The target was an aminoglycoside 6-adenylyltransferase from the Terrabacteria group, possibly a single domain of it.

Target sequence: MLYDVIRRELHDMINYYIGTQHGFNLSTGKAGKCFKKYLPAELYAQYCATCSGSDYADIWASIDAMCNLFHTLAVTVAAHFDFTYRQEEEDGIREYLRMVKSNEY

Starting binder: RRRARELARALENLERDAFSDIEREVEEQIERALREADDDDDDDEEEEILELIERRFRFQLVVFHFWIKLFRLLIQLHNQ

In silico complex, binder last:
């Protein structure tokens, strides 16, 4: 399911962030088990907000939360590695997201 | 129907173009890093540089895959 694949990318980005803060020698096992231990409380709360329960009506809120958290983490990791973040690609896709949301009455 | 075909074609073009850009950028980073590594007997330095290049490449793939797969999800939701 495409949504679950997107969540795996978010988890990989969280692991990158933890690596920049605690070292990349921590890459072990299931990443989700260690998130509460290694993430600052604010970021862990944002991650929990992406984990909407089985309530299908909240998928748009979950998508927005994932985009916001992923952006925050990706920009931070990019700065750590001295990479240029490809903001133009994100901006285009977020514009499409707004269009799709506005057409859904 | 015409609109759905246009979106599918645009997605295929976007994926091809973006992936090609990432491949080119990775090749440039590898070439630059190998020039900086020098071919001395310092194997530890060369290994560190290769690990950095690999970590950079995987990070860029994660960013690329997140946004492109989100775009595909939005197209699916829009077509419903």
């Amino acid at each position: 399911m495409l949504y679950d694949v997107i969540r795996r990318e978010l988890h990989d980005m969280i692991n990158y962030y933890i690596g920049t803060q605690h070292g990349f020698n921590l890459s072990t096992g299931k990443a989700g088990k260690c998130f509460k231990k290694y993430l600052p409380a604010e970021l862990y709360a944002q991650y929990c907000a992406t984990c909407s329960g089985s309530d299908y009506a909240d998928i748009w809120a979950s998508i927005d939360a994932m985009c916001n958290l992923f952006h925050t983490l990706a920009v931070t990791v990019a700065a750590h590695f001295d990479f240029t973040y490809r903001q133009e690609e994100e901006d285009g896709i977020r514009e499409y997201l707004r269009m799709v949301k506005s057409n859904e009455y | 129907r015409r609109r759905a075909r246009e979106l599918a074609r645009a997605l295929e073009n976007l994926e091809r173009d973006a992936f090609s850009d990432i491949e080119r950028e990775v090749e440039e980073q590898i070439e630059r890093a190998l020039r900086e590594a020098d071919d001395d007997d310092d194997d530890d330095e060369e290994e560190e540089i290769l690990e950095l290049i690999e970590r950079r490449f995987r990070f860029q793939l994660v960013v690329f895959h997140f946004w492109i797969k989100l775009f595909r999800l939005l197209i699916q939701l829009h077509n419903q």

The starting design was an 80-residue minibinder whose second helix lay across a largely hydrophobic, helical face of the target. Its first helix added a salt bridge from Glu25 to target Arg86. All structures and outcomes here were computed, and none was confirmed by experiment. Substitutions always refer to the binder, and each mutant was compared with the working design, the best one so far.

## Mutant 1: R56E

Binder Arg56 rested against target Phe83. Reversing its charge made little difference to the calculation. Glu56 touched the same ring, suggesting that the contact did not depend on charge.

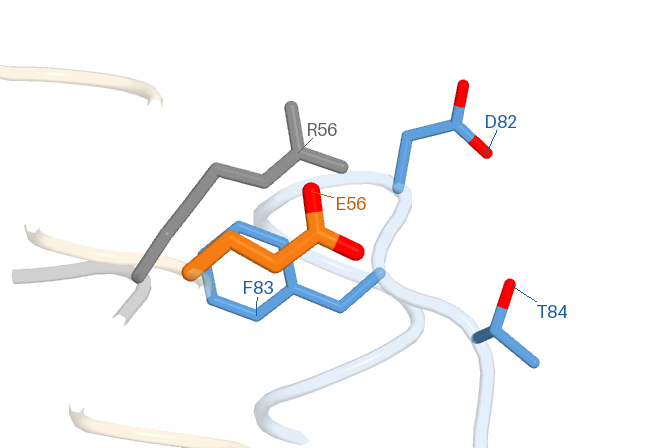
R56E near target Asp82, Phe83 and Thr84, with the old side chain gray, the new one orange and target residues blue. The close-ups each come from a single predicted structure, whose polar contacts are dashed; a bond that most other predictions lack is treated as absent in the text.

## Mutant 2: E25Q/V63L/R72L

Binder Glu25 paired with target Arg86, Val63 touched target Phe70, and Arg72 grazed target Leu2. The combination was neutral. The salt bridge disappeared, while Leu63 also reached target Phe83 and Tyr85. These changes may have offset each other, or both may have mattered little.

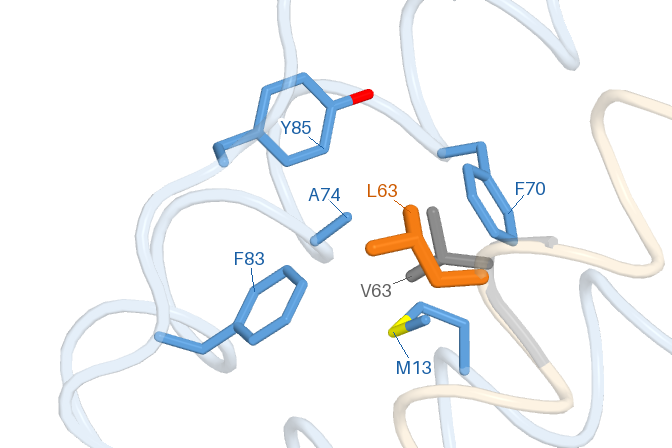
V63L among target Met13, Phe70, Phe83 and Tyr85.

## Mutant 3: L7W/L73I/Q76I

Binder Leu7 brushed target Tyr96, Leu73 sat against target Leu2 and Ile6, and Gln76 just reached that same Leu2. The calculation showed no preference. Trp7 packed against target Tyr96 and Met99, but Ile73 lost target Ile6 and Ile76 made no lasting contact, perhaps an even trade.

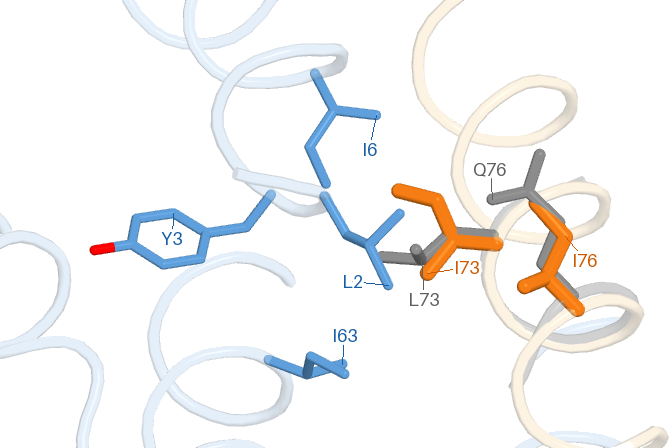
L73I and Q76I near target Leu2, Tyr3 and Ile6.

## Mutant 4: V63A

Binder Val63 leaned on target Phe70. Shortening it left the outcome essentially unchanged. Ala63 still reached the ring, so this position seemed to need little bulk.

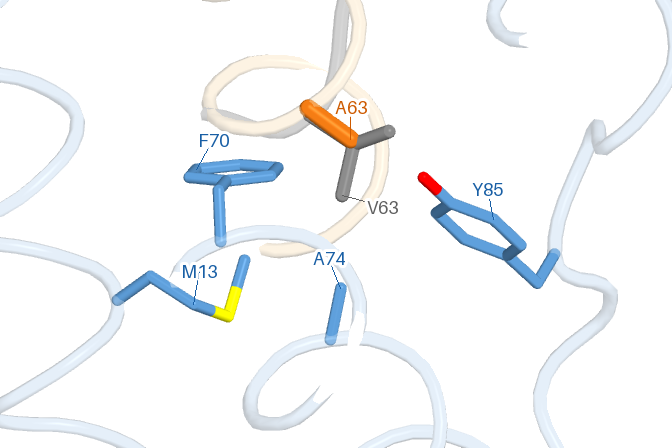
V63A near target Phe70 and Tyr85.

## Mutant 5: F66I

Binder Phe66 lay among target Ile6, Glu9, Met66, Cys67 and Phe70. Isoleucine was strongly disfavored by the calculation, and no reliable pose emerged. Although hydrophobic, its shorter, branched side chain probably could not fill the space occupied by a flat ring.

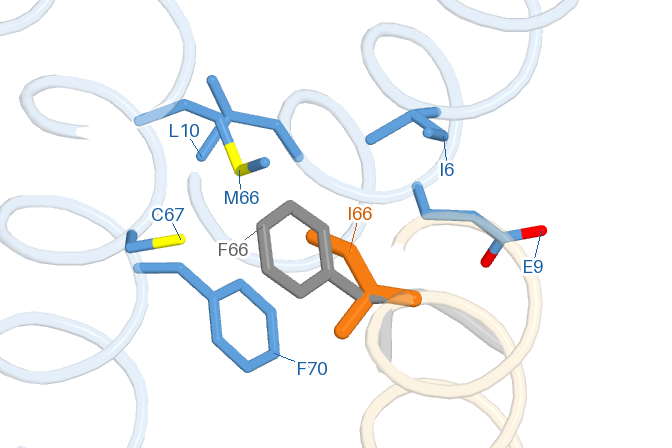
F66I amid target Ile6, Glu9, Met66, Cys67 and Phe70.

## Mutant 6: F59E/K69H/L74Y

Binder Phe59 contacted target Met13, Tyr16, Ala74, Val77, Ala78 and Phe83. Binder Lys69 touched target Leu2, Val5 and Ile6 and formed a salt bridge with Glu9, while binder Leu74 met target Trp60, Tyr96 and Leu97. The calculation disfavored this mutant and could not place it with confidence. Putting a carboxylate in the hydrophobic pocket of Phe59 was a plausible cause, though the three effects could not be separated.

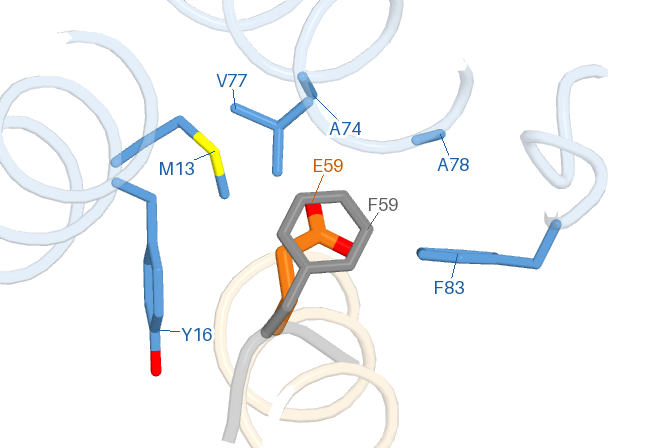
F59E amid target Met13, Tyr16, Ala74, Val77, Ala78 and Phe83.

## Mutant 7: F66Y

Binder Phe66 occupied the pocket between target Ile6, Cys67 and Phe70. Tyrosine fared about as well. It kept most of the packing and hydrogen-bonded to the backbone of target Cys67, supporting the idea that an aromatic ring was what counted.

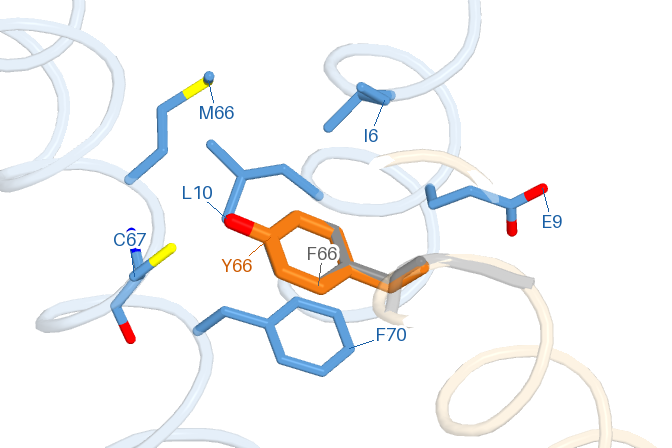
F66Y beside target Ile6, Cys67 and Phe70.

## Mutant 8: R58N/L74Q/I75A

Binder Arg58 skimmed target Tyr16, Leu74 lay against target Trp60, Tyr96 and Leu97, and Ile75 also touched that Tyr96. Together the substitutions were disfavored. Gln74 hydrogen-bonded to the backbone of target Leu97 but lost Trp60, and Ala75 scarcely reached target Tyr96. The new bond probably failed to repay the lost hydrophobic packing.

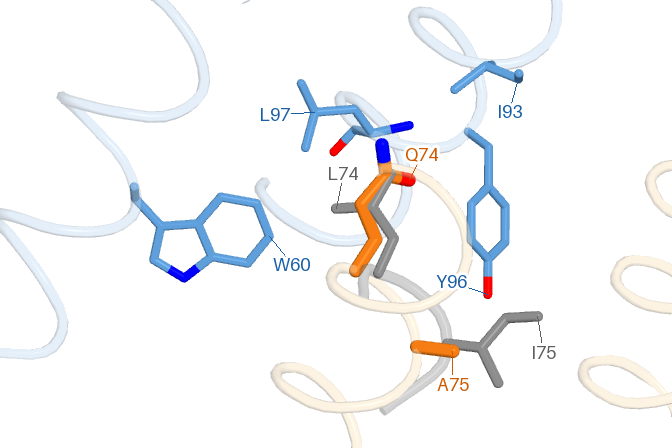
L74Q and I75A near target Trp60, Tyr96 and Leu97.

## Mutant 9: A18L/R58E/H65Y

Binder Ala18 lightly touched target Arg86 and Glu89, Arg58 grazed target Tyr16, and His65 rested on target Glu9. The result was level with the working design. Leu18 packed against target Glu89, while the other two positions kept their contacts. Extra packing on a charged surface residue apparently offered little.

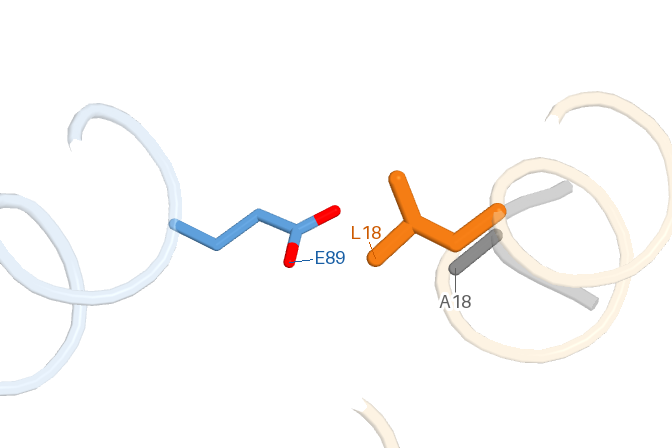
A18L beside target Glu89.

## Mutant 10: F66W/I68R/K69R

Binder Phe66 filled the pocket by target Phe70, Ile68 brushed target Ile93, and Lys69 paired with target Glu9. The calculation was indifferent to this set. Trp66 kept the pocket contacts and hydrogen-bonded to the backbone of target Ile6, Arg69 preserved the salt bridge, and Arg68 found no steady partner. The pocket appeared to accept even a larger ring.

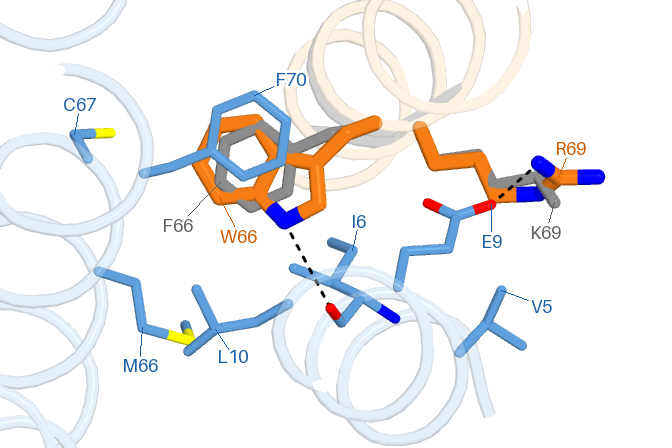
F66W and K69R near target Val5, Ile6, Glu9 and Phe70.

## Mutant 11: K69E/L70H/L77M

Binder Lys69 formed the salt bridge to target Glu9, Leu70 touched target Ile6 and Ile93, and Leu77 met target Trp60. This mutant was disfavored by the calculation. Glu69 lost the bridge, His70 brought a polar ring against target Ile6, Cys67, Ile93 and Leu97, and Met77 moved from target Trp60 to Tyr56. Charge repulsion, buried polarity or the lost tryptophan contact could each have contributed.

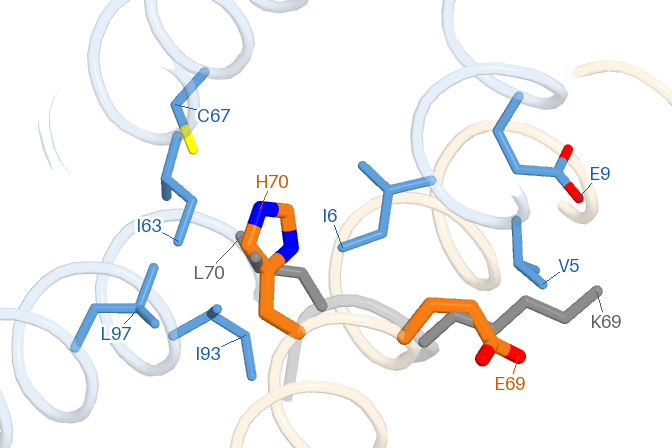
L70H and K69E near target Ile6, Glu9, Cys67, Ile93 and Leu97.

## Mutant 12: R55Q/R58S/K69R

Binder Arg55 touched target Phe24 and Phe81 and made a backbone hydrogen bond with Tyr16. Binder Arg58 grazed that tyrosine, and Lys69 paired with target Glu9. No clear change resulted. Gln55 lost only target Phe24, Ser58 remained marginal, and Arg69 reproduced the lysine's contacts. Positive charge seemed dispensable at 55 and 58.

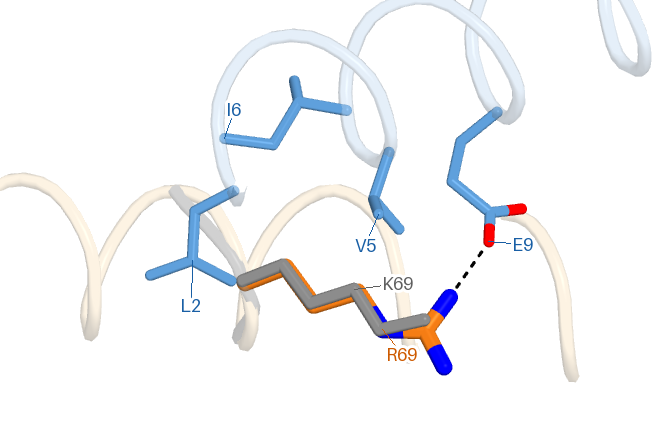
K69R beside target Leu2, Val5, Ile6 and Glu9.

## Mutant 13: R72K

Binder Arg72 made only glancing contact with target Leu2. Lysine was neither favored nor disfavored. It was just as peripheral and carried the same charge.

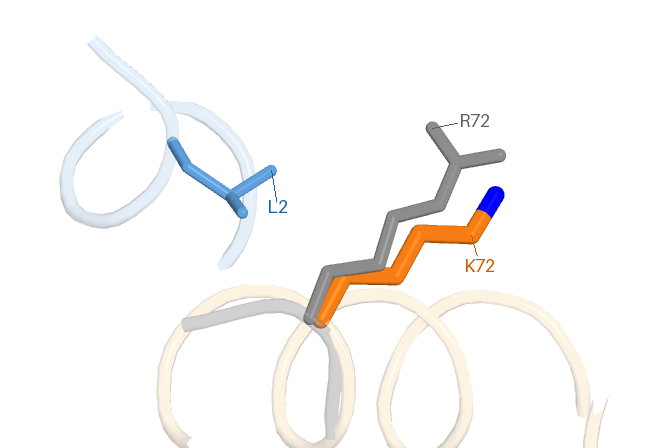
R72K near target Leu2.

## Mutant 14: V26A/D43P/H78R

Binder Val26 and Asp43 had no steady target contacts, and His78 touched target Val100. The calculation favored this mutant, which became the working design. Arg78 still touched target Val100, and Ala26 and Pro43 stayed off the interface. Elsewhere, binder Leu14 gained target Glu88 while binder Leu74 lost target Trp60. The contacts did not explain the gain.

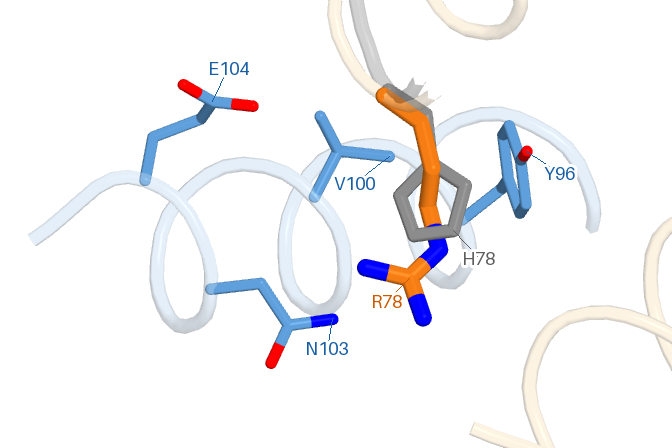
H78R near target Tyr96, Val100, Asn103 and Glu104.

## Mutant 15: V62I/F71L/L77I

Binder Val62 contacted target Glu9, Asp12, Met13 and Phe70. Binder Phe71 lay on target Ile93 and Tyr96, and Leu77 on target Trp60. These substitutions were favored and carried forward. Ile62 exchanged target Glu9 for Tyr16, Leu71 kept both partners, and Ile77 added target Val100. Binder Leu74 also regained target Trp60. A closer hydrophobic fit was the likely reason, though no single substitution could be credited.

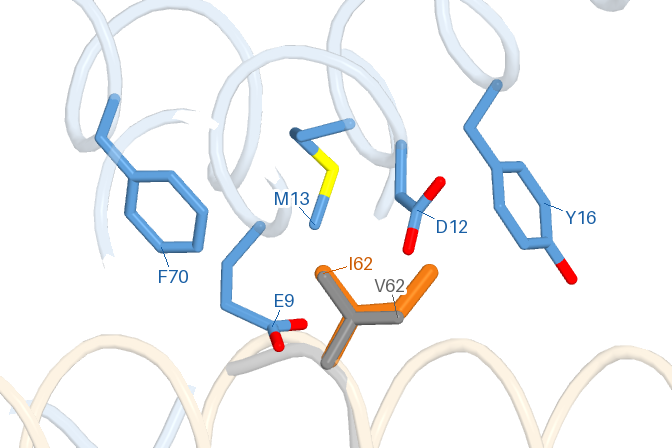
V62I among target Asp12, Met13, Tyr16 and Phe70.

## Mutant 16: K69H

In the working design, binder Lys69 touched target Val5 and Ile6 and formed a salt bridge with Glu9. Histidine was favored by the calculation and was kept. It packed against target Leu2, Val5, Ile6 and Glu9, and hydrogen-bonded to the glutamate. Its ring probably covered the hydrophobic patch better while still satisfying that acid. This also suggested that mutant 6 had suffered from its other substitutions.

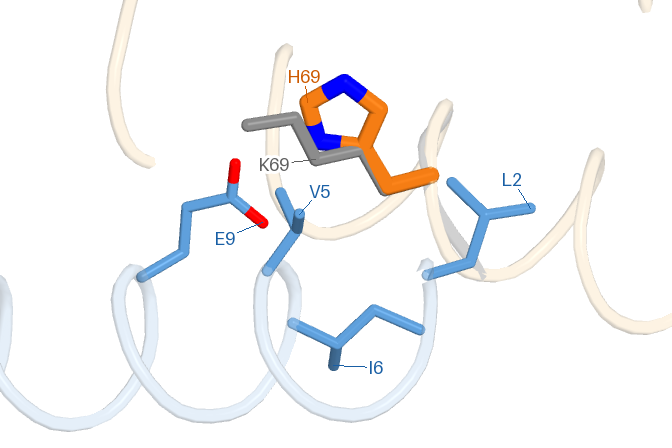
K69H beside target Leu2, Val5, Ile6 and Glu9.

## Mutant 17: A4L

Binder Ala4 just reached target Tyr96 and Met99. The calculation disfavored leucine, so alanine stayed. Leu4 packed against both residues, but binder Leu7 lost target Glu95 and binder Leu14 lost target Glu88. The extra bulk may have nudged the first helix away.

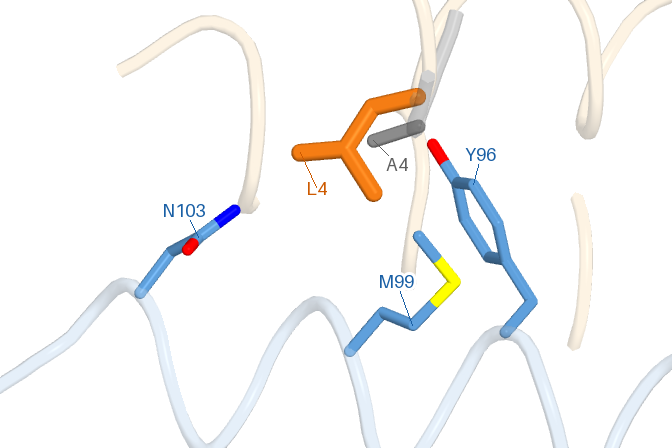
A4L near target Tyr96, Met99 and Asn103.

## The final design

Mutant 16 was the best overall, combining V26A/D43P/V62I/K69H/F71L/L77I/H78R. The calculation strongly favored it over the start and modelled its interface with confidence.

Final binder: RRRARELARALENLERDAFSDIEREAEEQIERALREADDDDDPDEEEEILELIERRFRFQLIVFHFWIHLLRLLIQIRNQ

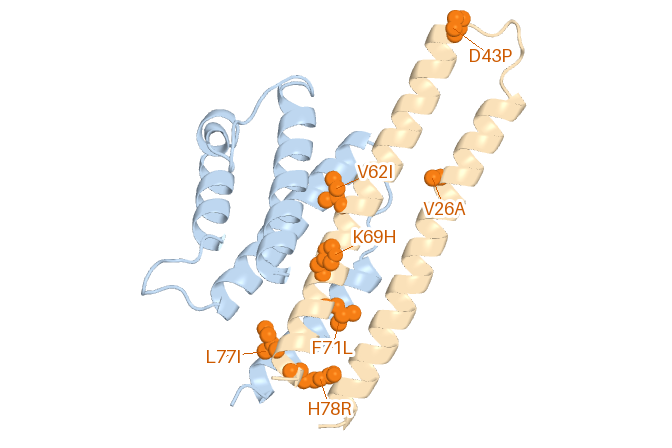
The final complex, with the target pale blue, the binder pale orange and side chains that differ from the start as orange spheres.

## What the predictions favored

The predictions favored a helix with a hydrophobic face built around aromatic side chains. Binder position 66 took Phe, Tyr or Trp in the pocket formed by target Ile6, Cys67 and Phe70. Binder Phe59 filled the pocket around target Met13, Tyr16 and Phe83, although it was never varied alone. Binder Trp67, never varied at all, packed against target Phe70 and Ile93 and hydrogen-bonded to Tyr85.

Aliphatic side chains suited binder positions 62, 70, 71, 74, 75 and 77, the last five covering target Ile6, Trp60, Ile93, Tyr96, Leu97 and Val100. Position 69 did best with histidine, which could both pack and hydrogen-bond to target Glu9. Positions 55, 56, 58, 63 and 72 tolerated change.

The clearest things to avoid were isoleucine in place of the ring at 66 and leucine's added bulk at 4. On weaker evidence from combined substitutions, the predictions also argued against acids at 59 or 69 and polar side chains at 70 or 74.